Student: How can a nanobody grip a mostly helical site where charged, flexible arginines lie among small residues and an aromatic ring? The target is a DUF3263 domain-containing protein from Microbacterium.

Target sequence: MASWPAMPAPTPADLLDFERAHPRHNGSKEEKIIRELGIGPARYYQLLARVAASPEGMQHDPLTARRVRERGSRRLVA

Starting nanobody: EVQLQASGGGLVQPGGSLRLSCAASGITFSIYLVSWYRQAPGKQREVVATILNDGLTFYQDSVEGRFTISRDMAKNTVYLQMNSLKPEDTAVYFCNALVVNGEATEYWGQGTQVTVSS

In silico complex, binder last:
Amino acid sequence: MASWPAMPAPTPADLLDFERAHPRHNGSKEEKIIRELGIGPARYYQLLARVAASPEGMQHDPLTARRVRERGSRRLVA
Amino acid sequence: EVQLQASGGGLVQPGGSLRLSCAASGITFSIYLVSWYRQAPGKQREVVATILNDGLTFYQDSVEGRFTISRDMAKNTVYLQMNSLKPEDTAVYFCNALVVNGEATEYWGQGTQVTVSS
Repeated sequence: MASWPAMPAPTPADLLDFERAHPRHNGSKEEKIIRELGIGPARYYQLLARVAASPEGMQHDPLTARRVRERGSRRLVA
Repeated sequence: EVQLQASGGGLVQPGGSLRLSCAASGITFSIYLVSWYRQAPGKQREVVATILNDGLTFYQDSVEGRFTISRDMAKNTVYLQMNSLKPEDTAVYFCNALVVNGEATEYWGQGTQVTVSS
């Protein structure tokens, strides 16, 4: 299988719903990201982080959005 | 103010290697992910490699197996080791950091030129 056909960009809801259904990263998740969302895994995580911090994302699924933000948030002491 | 400094570019022959560095300063919250992008003349900027704060990495198909993204947490620095370089890798390379603290903010470093030519 060489490539996926072009698909509409995932919405904030699409990204959070997908993350809720597939919370652990693995090869199966990577295949599903490509097949179901039409984007690469790197792009997925970039978009997911932005959506999880957005008002739209927090309104749609505040618990998943918080979990995503907490994955990336850690205080740095300079 | 978050600042990213990218360095390590240069001129190399095909098959050669370079190591790019992206040093981060002024950060009070952890970086969620770092990506290396590149932009060749007349082309759109494209992502080449990404590393998440938990160590998970992703690569563009054309560089997988040749490039390695890594990090040194003590130095707040991300590296891109580029091996088996090809003329097609010629571009300005940029590092980009996504920081999440109530909102998601991107920071860009200045570009570093990589030229692969015989």

Tutor: It has to accommodate both charge and nonpolar surface. At the start, the binder's CDR1 lies against target Q46, A49, G72 and R74, its CDR2 against H25, P41, A42, Y45, R71 and G72, and its CDR3 against R50 and R69. Numbering is sequential along each chain, with no antibody scheme. Every structure and outcome here is computed, not measured.

Student: What does F to W at position 58 of the binder do?

Tutor: The variant ranks lower than the start. In CDR2, F58 nestles among target H25, P41, A42 and Y45. Tryptophan yields no reliable pose, perhaps because its larger ring system crowds that space.

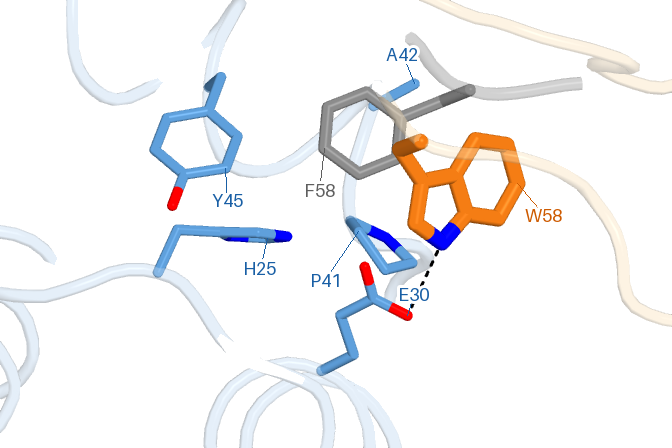
F to W at position 58 near target H25, P41, A42 and Y45, with the old side chain gray, the new one orange and target residues blue. In every panel, a dashed line is a polar contact in that particular model; only those that persist from model to model count as bonds in the text.

Student: And D to E at position 54?

Tutor: That ranks higher and becomes the best design so far. This CDR2 residue trades a salt bridge with target R71 for packing against it. Binder L33 also gains contact with target Y45, while binder L98 leaves target R50. The longer side chain may let the interface settle differently, though the contacts alone don't explain the gain.

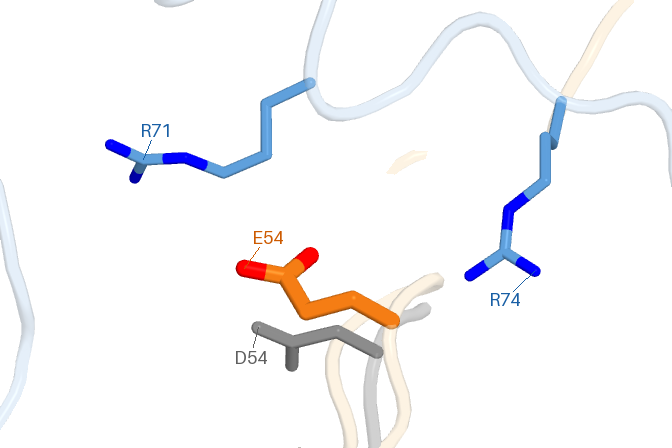
D to E at position 54, beside target R71 and R74.

Student: What about Y to F at position 32 with A to P at position 104?

Tutor: The pair ranks far lower than the best design so far. Y32 in CDR1 rests on target A49 and G72 and hydrogen-bonds to the backbone of V68, while A104 in CDR3 meets target R50. Phenylalanine lacks the hydroxyl and proline constrains the backbone. No dependable pose emerges, and either could be responsible.

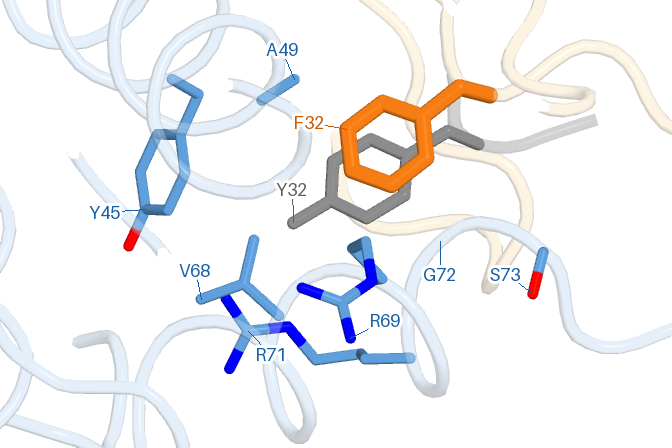
Y to F at position 32, with target A49, V68 and G72.

Student: Suppose we combine I to L at position 31 and V to A at position 100?

Tutor: This variant ranks far lower. I31 in CDR1 only grazes target G72 and L76, whereas V100 in CDR3 leans on target R69. Alanine offers that arginine less surface, but the placement becomes uncertain and the two effects can't be separated.

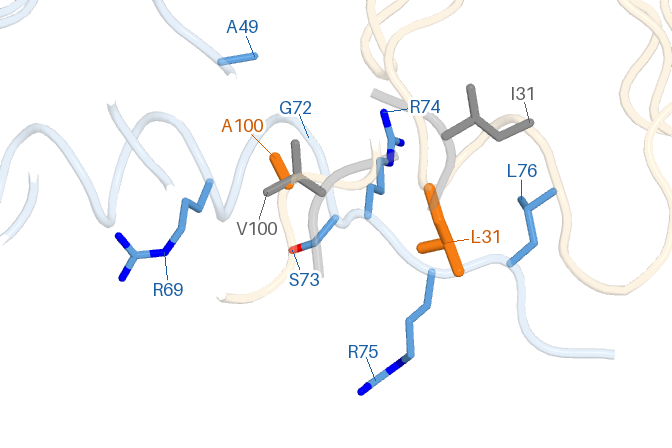
V to A at position 100 and I to L at position 31, near target R69, G72 and L76.

Student: How does Y to L at position 32 fare?

Tutor: Far lower in the ranking, with no convincing pose. Leucine has neither the flat ring that lies over target A49 and G72 nor the hydroxyl that reaches V68. Hydrophobicity alone seems insufficient here.

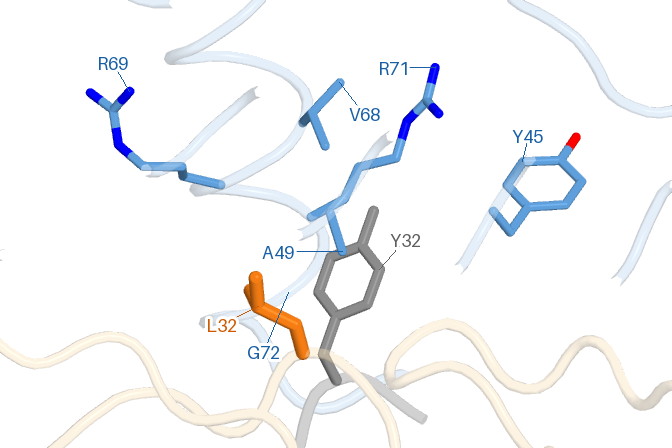
Y to L at position 32, near target A49, V68 and G72.

Student: What happens with A to G at position 104?

Tutor: It ranks far lower, and the complex is no longer predicted with confidence. Glycine removes the methyl group that touches target R50 and may also loosen CDR3.

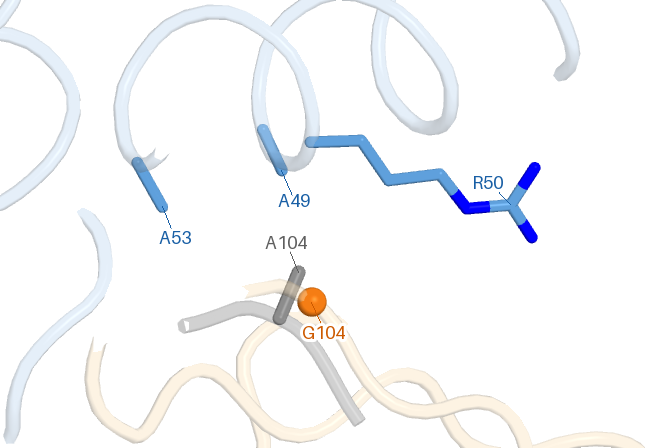
A to G at position 104, beside target A49, R50 and A53.

Student: And L to F at position 52?

Tutor: That replacement ranks far lower. L52 in CDR2 presses against target Y45. Aromatic rings can pair well, but no trustworthy arrangement appears, suggesting that this space suits leucine's smaller, branched shape.

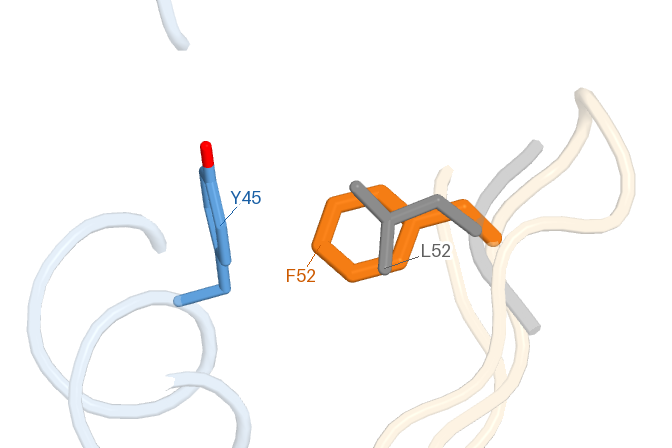
L to F at position 52, next to target Y45.

Student: What of I to Y at position 31 together with L to H at position 98?

Tutor: Together they rank far lower, without a reliable pose. A bulky ring replaces the binder's light touch on target G72 and L76, and a polar ring replaces the CDR3 leucine lying against target Q46. Either might disturb the fit.

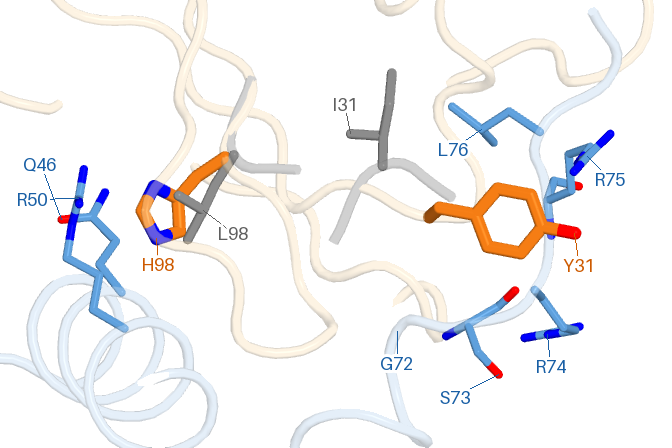
L to H at position 98 and I to Y at position 31, laid onto the earlier design's pose near target Q46, R50, G72 and L76.

Student: How about L to Q at position 98?

Tutor: The variant ranks far lower. Glutamine could in principle hydrogen-bond with target Q46, yet the binder's position becomes doubtful. Leucine's nonpolar packing probably matters, even against a polar neighbor.

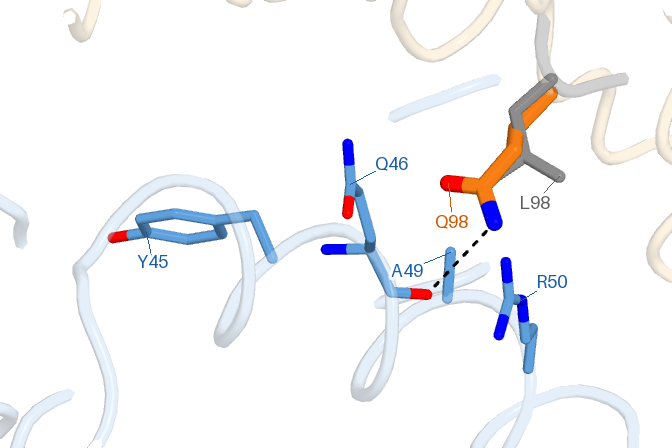
L to Q at position 98, among target Y45, Q46, A49 and R50.

Student: What does E to Q at position 106 do?

Tutor: It ranks far lower. E106 in CDR3 forms a salt bridge with target R50, and its neutral counterpart gives no credible pose. Since the two are nearly the same shape, the charge is probably what counts.

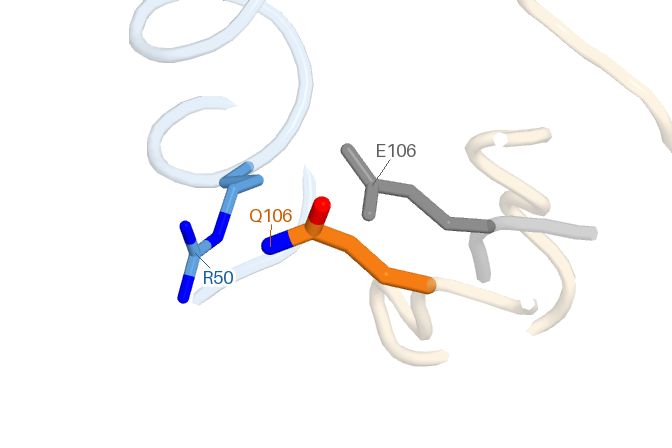
E to Q at position 106, beside target R50.

Student: And F to D at position 29 with Y to F at position 32?

Tutor: This pair ranks higher and is now the best design so far. In CDR1, F29 has no steady target contact, while D29 brushes target G72, S73 and R74, where a negative charge may suit the arginine. F32 keeps target A49 and G72 and packs against V68 in place of the hydrogen bond. Binder M73 also picks up target V77. Neither replacement can take sole credit, but the hydroxyl is dispensable in this setting.

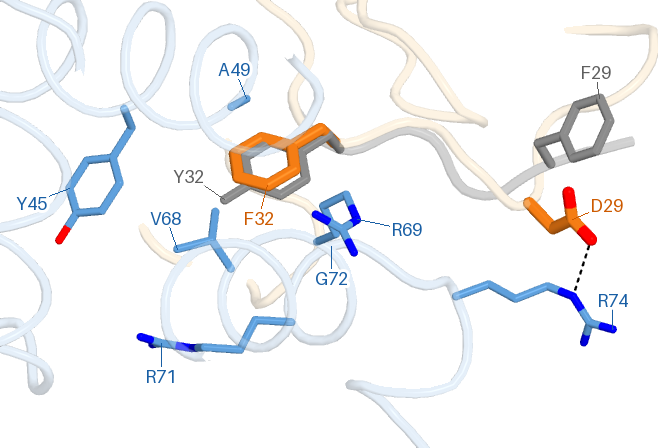
Y to F at position 32 and F to D at position 29, with target A49, V68, G72 and R74.

Student: Where does L to N at position 33 land?

Tutor: It ranks far lower than the best design so far. L33 in CDR1 sits against target Y45 and Q46. Asparagine is similar in size but polar, probably a poor partner for the tyrosine ring, and no pose is well supported.

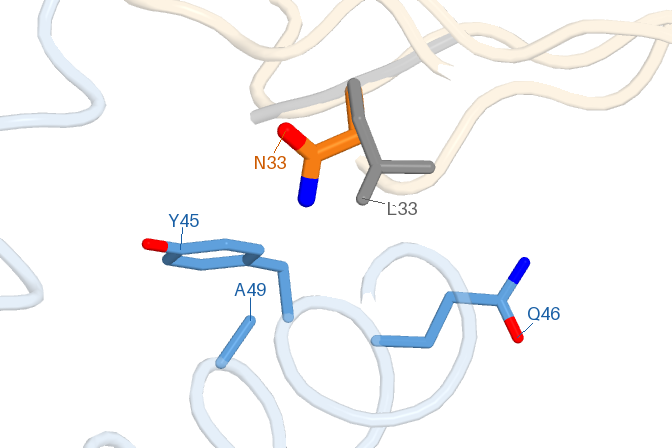
L to N at position 33, laid onto the earlier design's pose beside target Y45, Q46 and A49.

Student: What about T to I at position 50 plus L to Y at position 52?

Tutor: They rank far lower, leaving the placement unresolved. In CDR2, T50 just reaches target A42 and L52 contacts target Y45. The result echoes phenylalanine at 52, although isoleucine may contribute too.

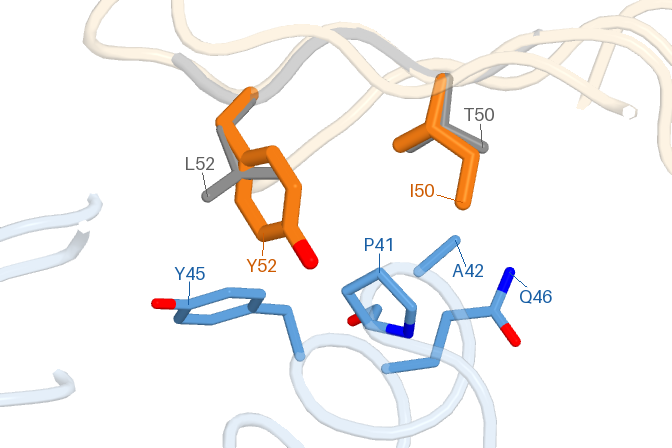
L to Y at position 52 and T to I at position 50, laid onto the earlier design's pose near target A42 and Y45.

Student: And E to Y at position 103?

Tutor: The ranking is about the same, so it isn't kept. Either side chain at this CDR3 position only skims target A53, which may be why such different chemistry matters so little.

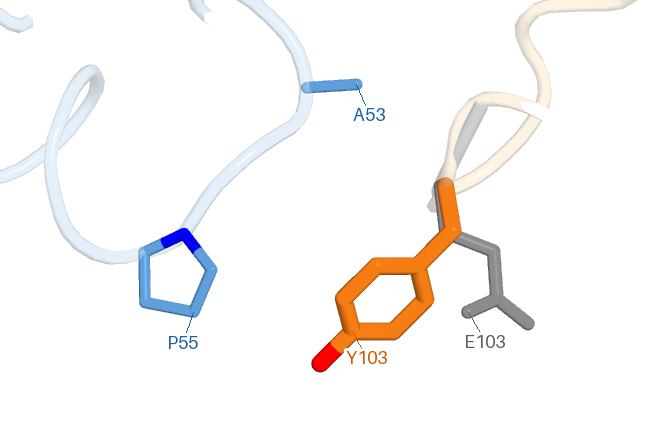
E to Y at position 103, near target A53 and P55.

Student: What comes of L to V at position 56?

Tutor: It ranks higher, making it the best design so far. Valine keeps this CDR2 position's contact with target H25. Elsewhere, binder F32 gains target Y45, binder T50 settles onto target A42, and binder N53 hydrogen-bonds to the backbone of target R71. The shorter side chain may let the surfaces sit closer.

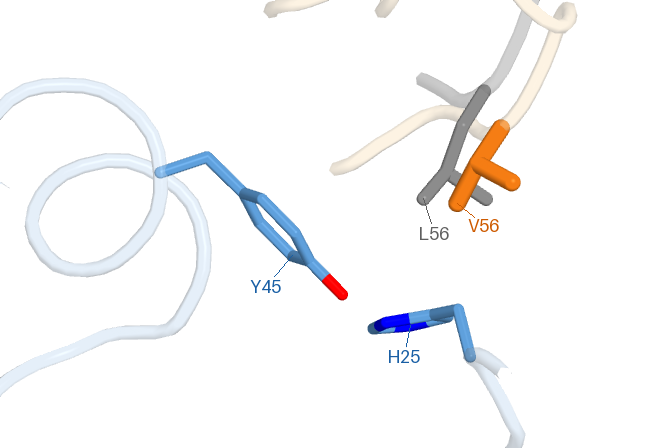
L to V at position 56, with target H25 and Y45.

Student: How does A to M at position 104 compare?

Tutor: It ranks far lower than the best design so far, with no dependable pose. Methionine may be too long for the space beside target R50. Taken with glycine, this suggests that a small side chain fits better than a large one or none.

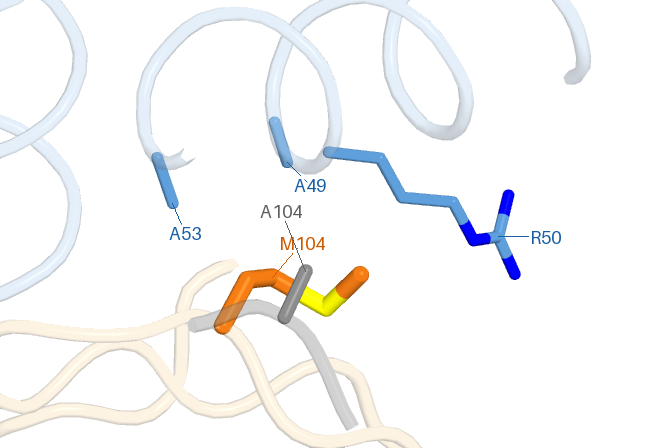
A to M at position 104, beside target A49, R50 and A53.

Student: And E to D at position 103?

Tutor: Its rank is essentially unchanged, and glutamate stays. Aspartate makes the same faint contact with target A53, consistent with a tolerant position at the interface's edge.

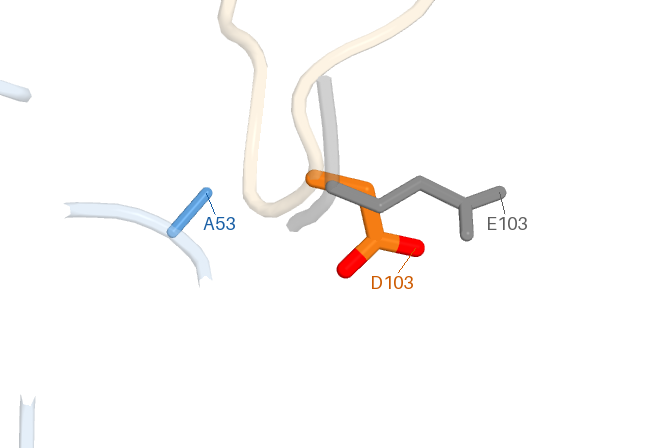
E to D at position 103, near target A53.

Student: What about L to F at position 33?

Tutor: The variant ranks far lower and can't be placed reliably. Phenylalanine stays nonpolar but may crowd target Y45 and Q46. Considering asparagine as well, both shape and hydrophobicity seem to matter.

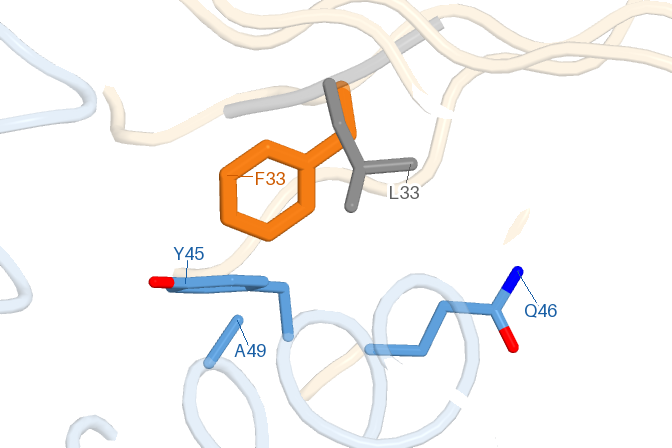
L to F at position 33, laid onto the earlier design's pose beside target Y45, Q46 and A49.

Student: And D to A at position 29 with I to E at position 31?

Tutor: That combination ranks far lower. Beforehand, D29 lightly touches target G72, S73 and L76, and I31 grazes G72. Such slight contacts don't explain why the pose becomes uncertain. Moving the charge might reshape CDR1, but neither replacement is isolated.

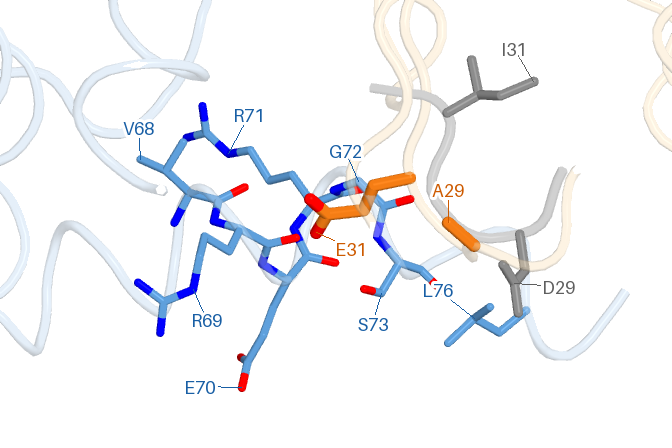
D to A at position 29 and I to E at position 31, laid onto the earlier design's pose near target G72, S73 and L76.

Student: Which design is best overall?

Tutor: The one carrying F to D at position 29, Y to F at position 32, D to E at position 54 and L to V at position 56. It ranks far higher than the start, with moderate confidence in its predicted interface.

Final nanobody: EVQLQASGGGLVQPGGSLRLSCAASGITDSIFLVSWYRQAPGKQREVVATILNEGVTFYQDSVEGRFTISRDMAKNTVYLQMNSLKPEDTAVYFCNALVVNGEATEYWGQGTQVTVSS

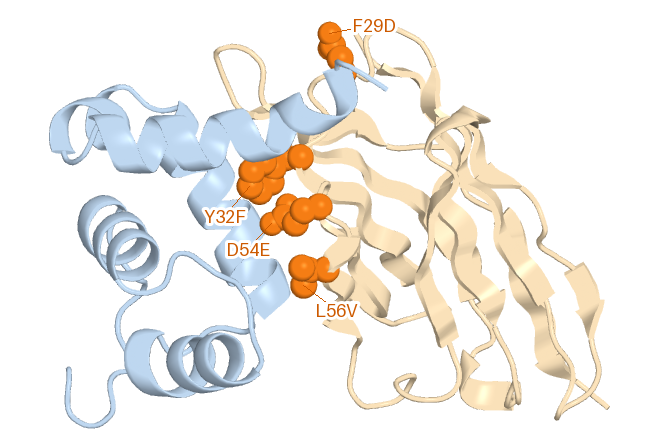
The whole final complex, with the target pale blue, the binder pale orange and side chains that differ from the start as orange spheres.

Student: So what does this target want from a binder?

Tutor: The predictions favor closely fitted nonpolar side chains around target Y45 and Q46: binder leucines at 33, 52 and 98, and aromatic rings at 32 and 58. Next to target H25, they prefer valine to leucine at 56. At target R50, they favor a negative E106 and a small A104. Binder V100 rests on target R69, and hydrogen bonds link binder Y37 to target Q46, binder N53 to target R71, and binder N76 to target R75, though none of these is tested alone.

Binder E54 is favored, as is D29 in combination with F32, while position 103 tolerates the replacements tried. The predictions argue against larger rings at 33, 52 or 58, polar residues at 33 or 98, leucine at 32, glycine or methionine at 104, and losing the charge at 106.